The target is a PAS fold-3 domain protein.

Target sequence: MAGQCLPPTGDSRQDDLHAAHRTEHVERPAGVKGGFRLCLPTGQWWWSPGMFRLHGYPPHQWRSLRPSTRLLLTHRHPADRSAFAQAWTHLLETGGVMAVRYRIVGVDGVVRPVFAMAYFDRPAGAAGRAGGEITGVMQSDE

Starting minibinder: DDDEEELEDEAFEEALEELSGEFDELKRAYEKFMRAKRKAEEGEGGEPLVEEVEKKKKKFTRAFKKFIRKLKRKMRELREELRRERRRRQ

Computed backbone of the complex, before any changes:
């Protein structure tokens, strides 16, 4: 095992997370769902209403917002940025599915844990990630 | 413009509600895949753990592709219904 080995079962992050989440348990309704698409040739995103809600935007603002990769990344919790970036890059390079858990820092200051899934049917024969569409969904975690 | 965006937004939200059971099944496949990944990362990464991750990834991929196809089909149906409804109200 490399010298970066973490404590096995007593991972303090898991214990801290349990303690931090006890006041937020069970009473949450079924999580808000968001849908998104990214057209890779154009770089254009589509965000469903739920995506804007998950990021803390009130409805009257979402028509004036233009979703972007920069906007998505800006809302990532700093501790989750590296892991998310790795998963996203892997998806672009290999296609297939991405499945990650991370936290959104909303414009309203609320931190929302989400689970996110994306699918990229990478075009056959393409040298890279020039074509195709990424489709995904996410939901606030319990 | 705005009408098309509203129709797409409404159709998506309604489609997700109508496909809630399918979404729950997809979520379970996702959770199994994530659990397998975590075990492989925490363990020494022996062949059985790697095979299990690949097996779960394939199942999740198949389920997600199927869900996306159902979602797109349902959205098309709902957009057409919503257009008809708006024409009747005009």
């Amino acid at each position: 095992m490399a010298g970066q080995c973490l404590p096995p079962t007593g991972d303090s992050r898991q214990d801290d997370l349990h303690a931090a989440h006890r006041t937020e348990h069970v009473e949450r309704p079924a999580g808000v769902k968001g849908g998104f698409r990214l057209c890779l040739p154009t770089g254009q995103w589509w965000w469903s209403p739920g995506m804007f809600r998950l990021h803390g935007y009130p409805p009257h603002q979402w028509r004036s917002l233009r979703p972007s990769t920069r906007l998505l990344l800006t809302h990532r919790h700093p501790a989750d940025r590296s892991a998310f970036a790795q998963a996203w890059t892997h998806l672009l390079e290999t296609g297939g599915v991405m499945a990650v858990r991370y936290r959104i820092v909303g414009v309203d200051g609320v931190v929302r844990p989400v689970f996110a899934m994306a699918y990229f049917d990478r075009p056959a024969g393409a040298a890279g990630r020039a074509g195709g569409e990424i489709t995904g969904v996410m939901q606030s975690d319990e | 413009d705005d009408d098309e965006e509203e129709l797409e937004d409404e159709a998506f939200e309604e489609a997700l509600e109508e496909l809630s059971g399918e979404f729950d099944e997809l979520k379970r496949a996702y959770e199994k895949f994530m659990r397998a990944k975590r075990k492989a990362e925490e363990g020494e990464g022996g062949e059985p753990l790697v095979e299990e991750v690949e097996k779960k990834k394939k199942k999740f991929t198949r389920a997600f592709k199927k869900f996306i196809r159902k979602l797109k089909r349902k959205m098309r149906e709902l957009r057409e219904e919503l257009r008809r409804e708006r024409r009747r109200r005009q």

All structures and outcomes here are computed predictions, plausible but not verified by measurement.

## Candidate 1: D2E

The mutation D2E, at the start of the binder's first helix, leaves computed binding about the same. D2 has no stable partner, and the longer glutamate only grazes target S12, though the binder shifts position. The starting design remains the parent, the design on which the next candidate is built.

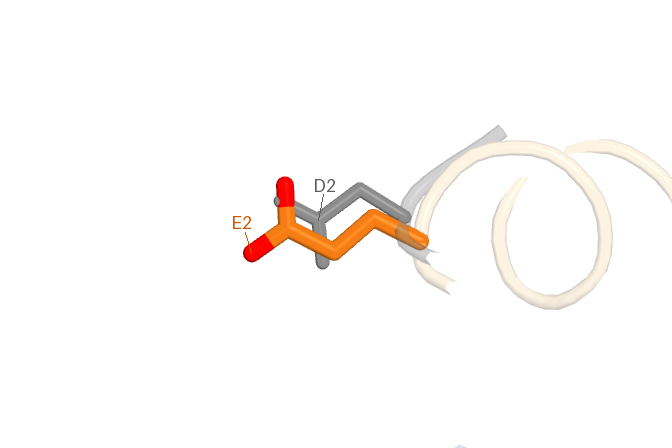
D2E, with the old side chain in gray and the new in orange; target residues, blue in close-ups, are too distant to appear here. The close-ups each come from a single predicted structure, whose polar contacts are dashed; only those that persist from model to model count as bonds in the text.

## Candidate 2: E13L and K72Y

With E13L in the first helix and K72Y in the second, the modelled interaction gets much weaker. In the parent, E13 rests against target P49 and hydrogen-bonds to the backbone of target G50, while K72 forms a salt bridge with target E133. Leucine cannot make that hydrogen bond, nor tyrosine that salt bridge. Either loss could matter, but the candidate cannot be placed reliably on the target.

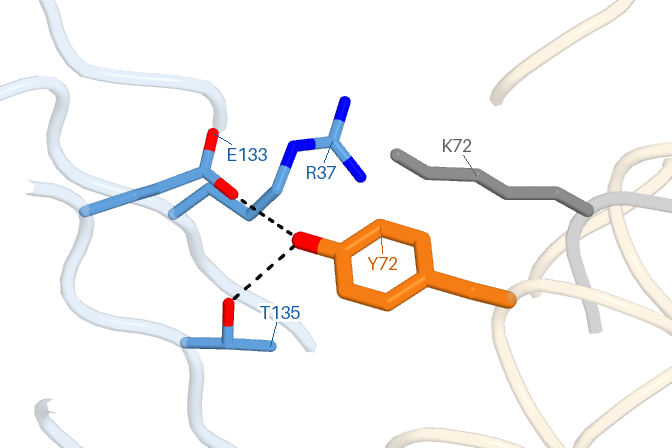
K72Y with target R37, E133 and T135.

## Candidate 3: D9L

Computed binding drops sharply with D9L in the first helix. Leucine touches target P49, as aspartate does, but the binder moves. Its F12 loses target G34, while its S20 and K27 gain polar links to target K33 and D141, respectively. A small, charged side chain may suit this spot better than a hydrophobic one.

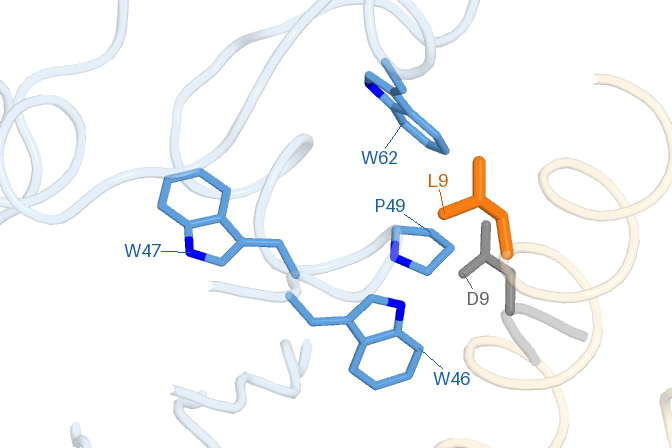
D9L beside target W46, W47, P49 and W62.

## Candidate 4: K37M

K37M, late in the first helix, is expected to give a weaker binder. The lysine just brushes target A99; methionine finds no lasting contact, and the binder shifts. So faint a contact does little to explain the decline.

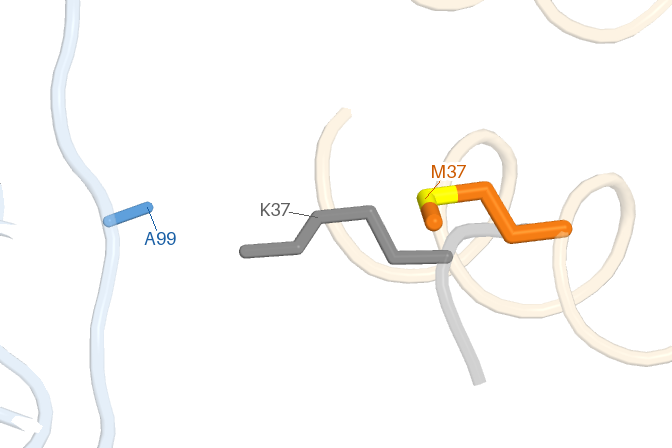
K37M near target A99.

## Candidate 5: E13D

Shortening a side chain with E13D weakens the modelled interaction. Aspartate keeps the charge and the contact with target P49, but hydrogen-bonds to target S48 instead of the G50 backbone. The binder resettles, gaining hydrogen bonds to target W46 and K33 while its F12 loses target G34. Charge alone seems insufficient here, and glutamate's reach may matter.

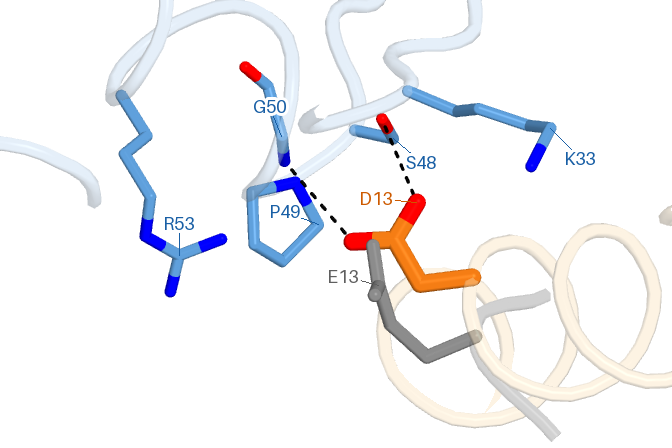
E13D among target K33, S48, P49, G50 and R53.

## Candidate 6: I68S

I68S, in the second helix, sends computed binding far down. The parent's I68 lies against target T135, whereas the serine version has no trustworthy bound arrangement. Small, polar serine probably cannot replace the nonpolar surface that isoleucine supplies.

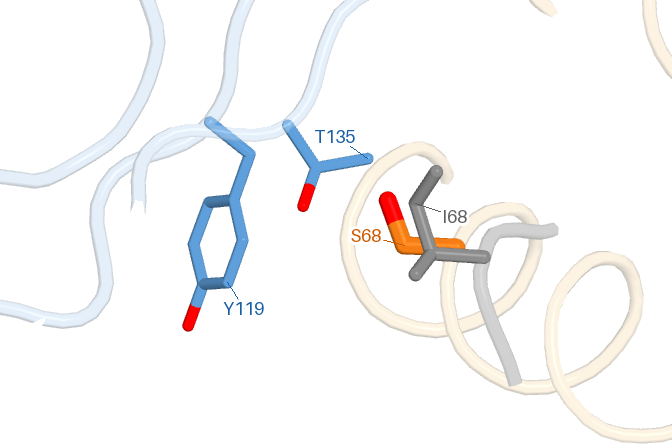
I68S with target Y119 and T135.

## Candidate 7: F12L and K27E

Carrying F12L and K27E in its first helix, this candidate is expected to be a much weaker binder. In the parent, F12 covers target G34, G35, W46 and S48, and K27 contacts target F115 and hydrogen-bonds to target Q139. Glycines leave backbone exposed for a flat ring, which leucine may cover poorly, and K27E reverses a charge. The new placement is too uncertain to interpret, and neither mutation can be singled out.

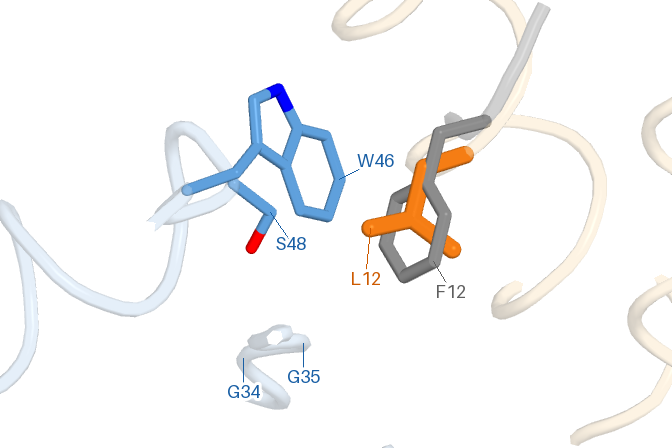
F12L with target G34, G35, W46 and S48.

## Candidate 8: T61A and F64Y

The modelled interaction becomes far weaker when T61A and F64Y enter the second helix. Alanine gives up threonine's contact with target V97. Tyrosine keeps the ring's contacts with target M117, A118 and Y119 but trades V137 for V97, and binder L16 picks up target V137. The cost could come from lost bulk at position 61, a hydroxyl on a largely hydrophobic patch, or both.

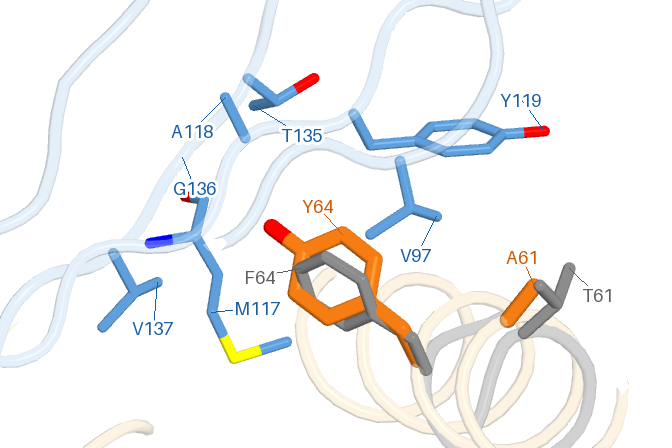
T61A and F64Y with target residues including V97, M117, Y119 and V137.

## Candidate 9: K27F

K27F lowers computed binding steeply. Phenylalanine still meets target F115, but the hydrogen bond to target Q139 disappears and the binder moves. Lysine offers both a nonpolar stem and a positive tip, a combination this site may prefer and that neither phenylalanine nor glutamate provides.

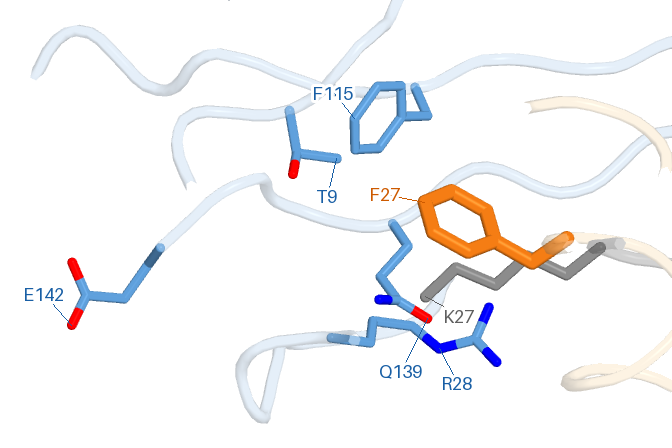
K27F with target residues including R28, F115 and Q139.

## Candidate 10: K37L

With K37L, computed binding goes down. Like methionine, leucine loses the glancing contact with target A99, and the binder shifts, this time bringing its I68 against target Y119. Both results suggest that lysine suits position 37 better than a hydrophobic residue, though the contacts do not show why.

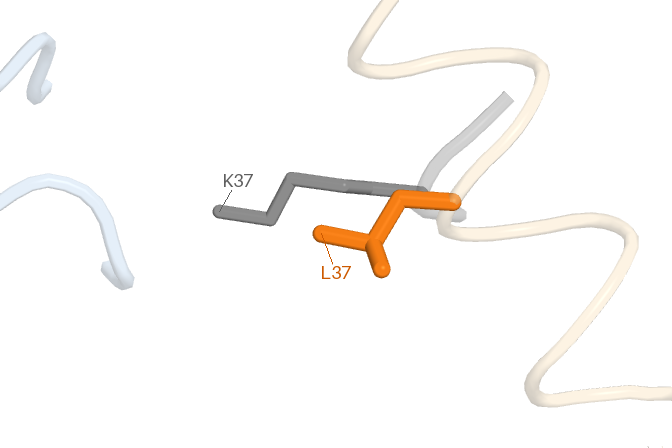
K37L, with no target residue near enough to draw.

## Candidate 11: K65I

K65I, in the second helix, makes the modelled interaction stronger. Lysine leans on target Y119 alone, while isoleucine reaches both Y119 and V97. A branched hydrophobic side chain plausibly fits this ring and valine better than a flexible, charged one. As the binder adjusts, its I68 also meets target Y119 and its D9 hydrogen-bonds to target W46, although its E13 eases away from target P49. This candidate becomes the parent.

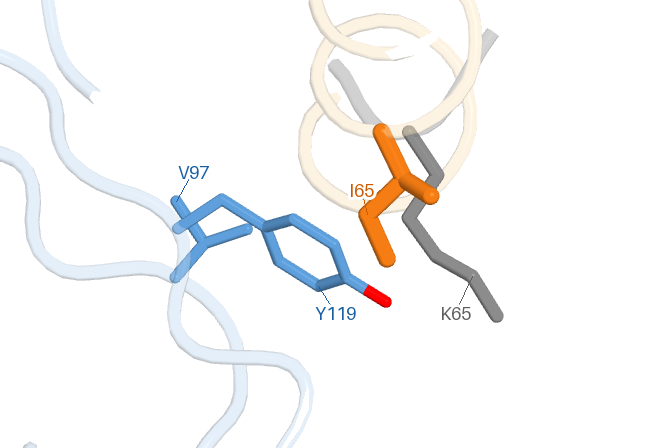
K65I with target V97 and Y119.

## Candidate 12: F64R and R86H

A far weaker binder is expected from F64R and R86H, both in the second helix. The parent's F64 nestles against target V97, M117, A118 and Y119; arginine merely skims V97 and A99. The binder shifts, and its first-helix contacts rearrange too. Position 86 has no regular partner either way, so putting a charge on the hydrophobic patch is the likelier cause, though it is not tested alone.

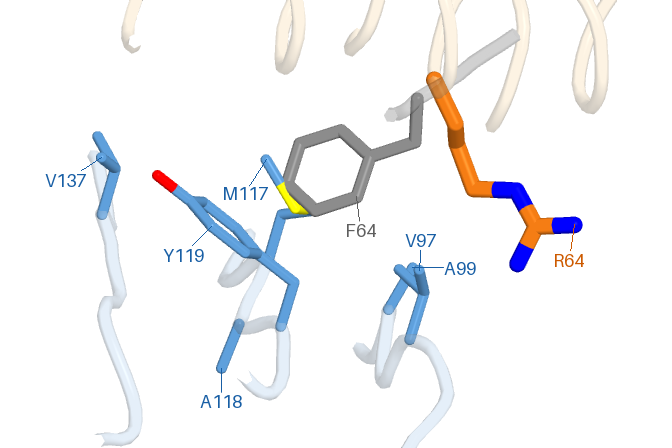
F64R with target V97, A99, M117, A118, Y119 and V137.

## Candidate 13: D1S and E6I

Together, D1S at the binder's tip and E6I early in the first helix leave the modelled interaction essentially unchanged. Position 1 makes no sustained contact, and either side chain at position 6 only grazes target R63, so there seems little to gain or lose. Neither mutation is kept.

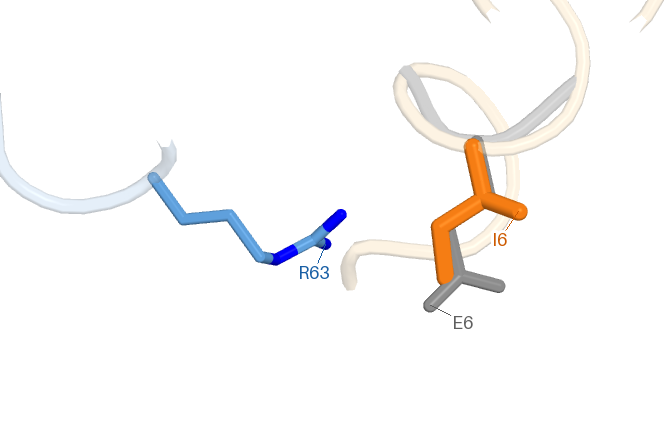
E6I near target R63.

## Candidate 14: D9L and R89T

Pairing D9L with R89T, at the end of the second helix, greatly reduces computed binding. In this parent, D9 hydrogen-bonds to target W46, forms a salt bridge with target R63 and touches target P49. Leucine retains only P49, and binder I65 loses target V97. Position 89 has no consistent contact before or after. Since D9L also fares badly alone, losing the carboxylate is the probable cause.

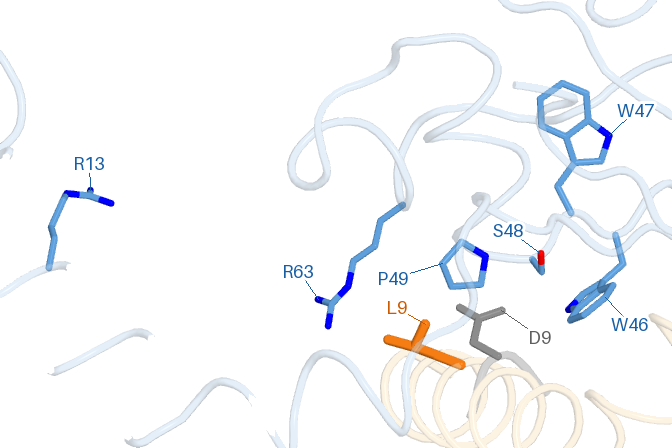
D9L with target residues including W46, P49 and R63.

## Candidate 15: E5G and E13F

The first-helix mutations E5G and E13F make the modelled interaction much weaker. The parent's E5 lightly touches target R63, and its E13 skims target S48, P49 and G50; neither replacement holds a contact. These small losses hardly explain so large a drop. Glycine may loosen the helix, and every replacement tried for E13 accompanies a decline, but the two effects cannot be separated.

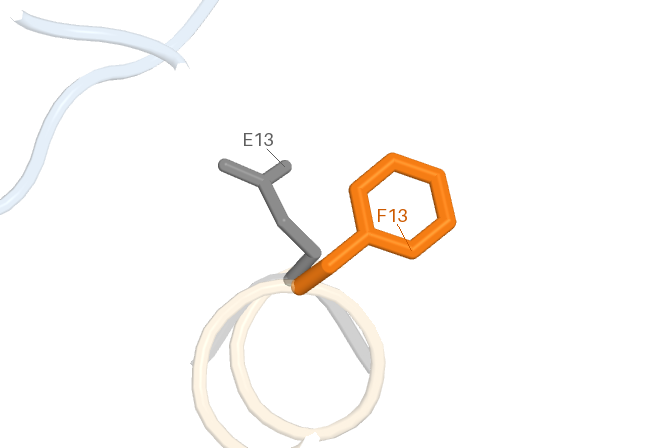
E13F, with no target residue within drawing distance.

## Candidate 16: F23L and T61H

Computed binding goes up with F23L in the first helix and T61H in the second. The smaller leucine keeps target K33 and Q139 but releases M117 and V137, while histidine preserves threonine's contact with target V97. Binder F64 now reaches target V137, perhaps using the vacated space, and binder E13 regains target P49. The gain comes even though binder K27 loses its hydrogen bond to target Q139 and sits near the like-charged target R101. Neither mutation can be credited alone, and both are kept.

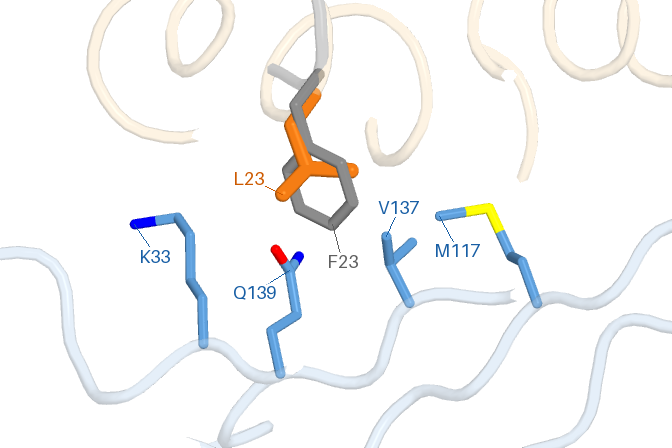
F23L with target K33, M117, V137 and Q139.

## The resulting design

Candidate 16 is the best overall. It carries F23L, T61H and K65I, and is expected to be a much stronger binder than the starting design.

Final sequence: DDDEEELEDEAFEEALEELSGELDELKRAYEKFMRAKRKAEEGEGGEPLVEEVEKKKKKFHRAFIKFIRKLKRKMRELREELRRERRRRQ

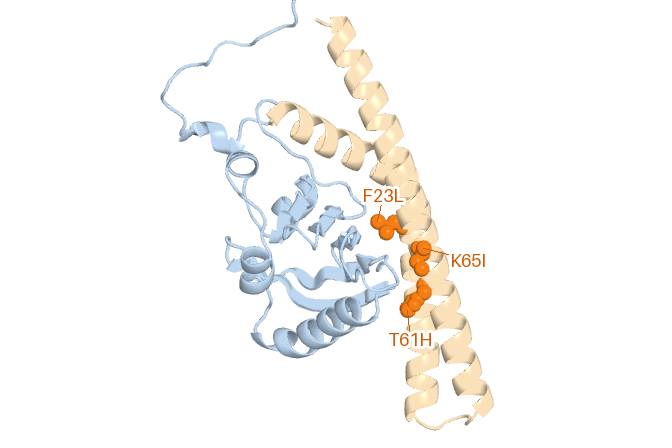
The final complex, with the target in pale blue, the binder in pale orange and the side chains of F23L, T61H and K65I as orange spheres.

## What this target wants

The predictions favor a hydrophobic second-helix face against the target strands bearing V97, A99, M117, Y119, T135 and V137. Binder F60, F64, I65, F67 and I68 supply it, with the clearest evidence for isoleucine at 65 and 68 and support for phenylalanine at 64. Binder L23 and H61 are favored as a pair.

On the first helix, the favored design lays F12 over target G34 and G35, and L26 and Y30 against target M117 and F115, respectively. Charged side chains accompany this packing: aspartate at 9 by target W46, glutamate at 13 by target P49, and lysine at 27 by target F115 and D141. Binder E8, E17, E31 and K72 add modelled salt bridges to target R37, R28, R101 and E133, respectively, though none is tested alone.

The predictions argue against hydrophobic replacements at binder positions 9, 27 and 37, shortening E13, and a small polar residue at 68. Less certainly, because the mutations come in pairs, they disfavor adding charge or a hydroxyl at 64 and removing the ring at 12.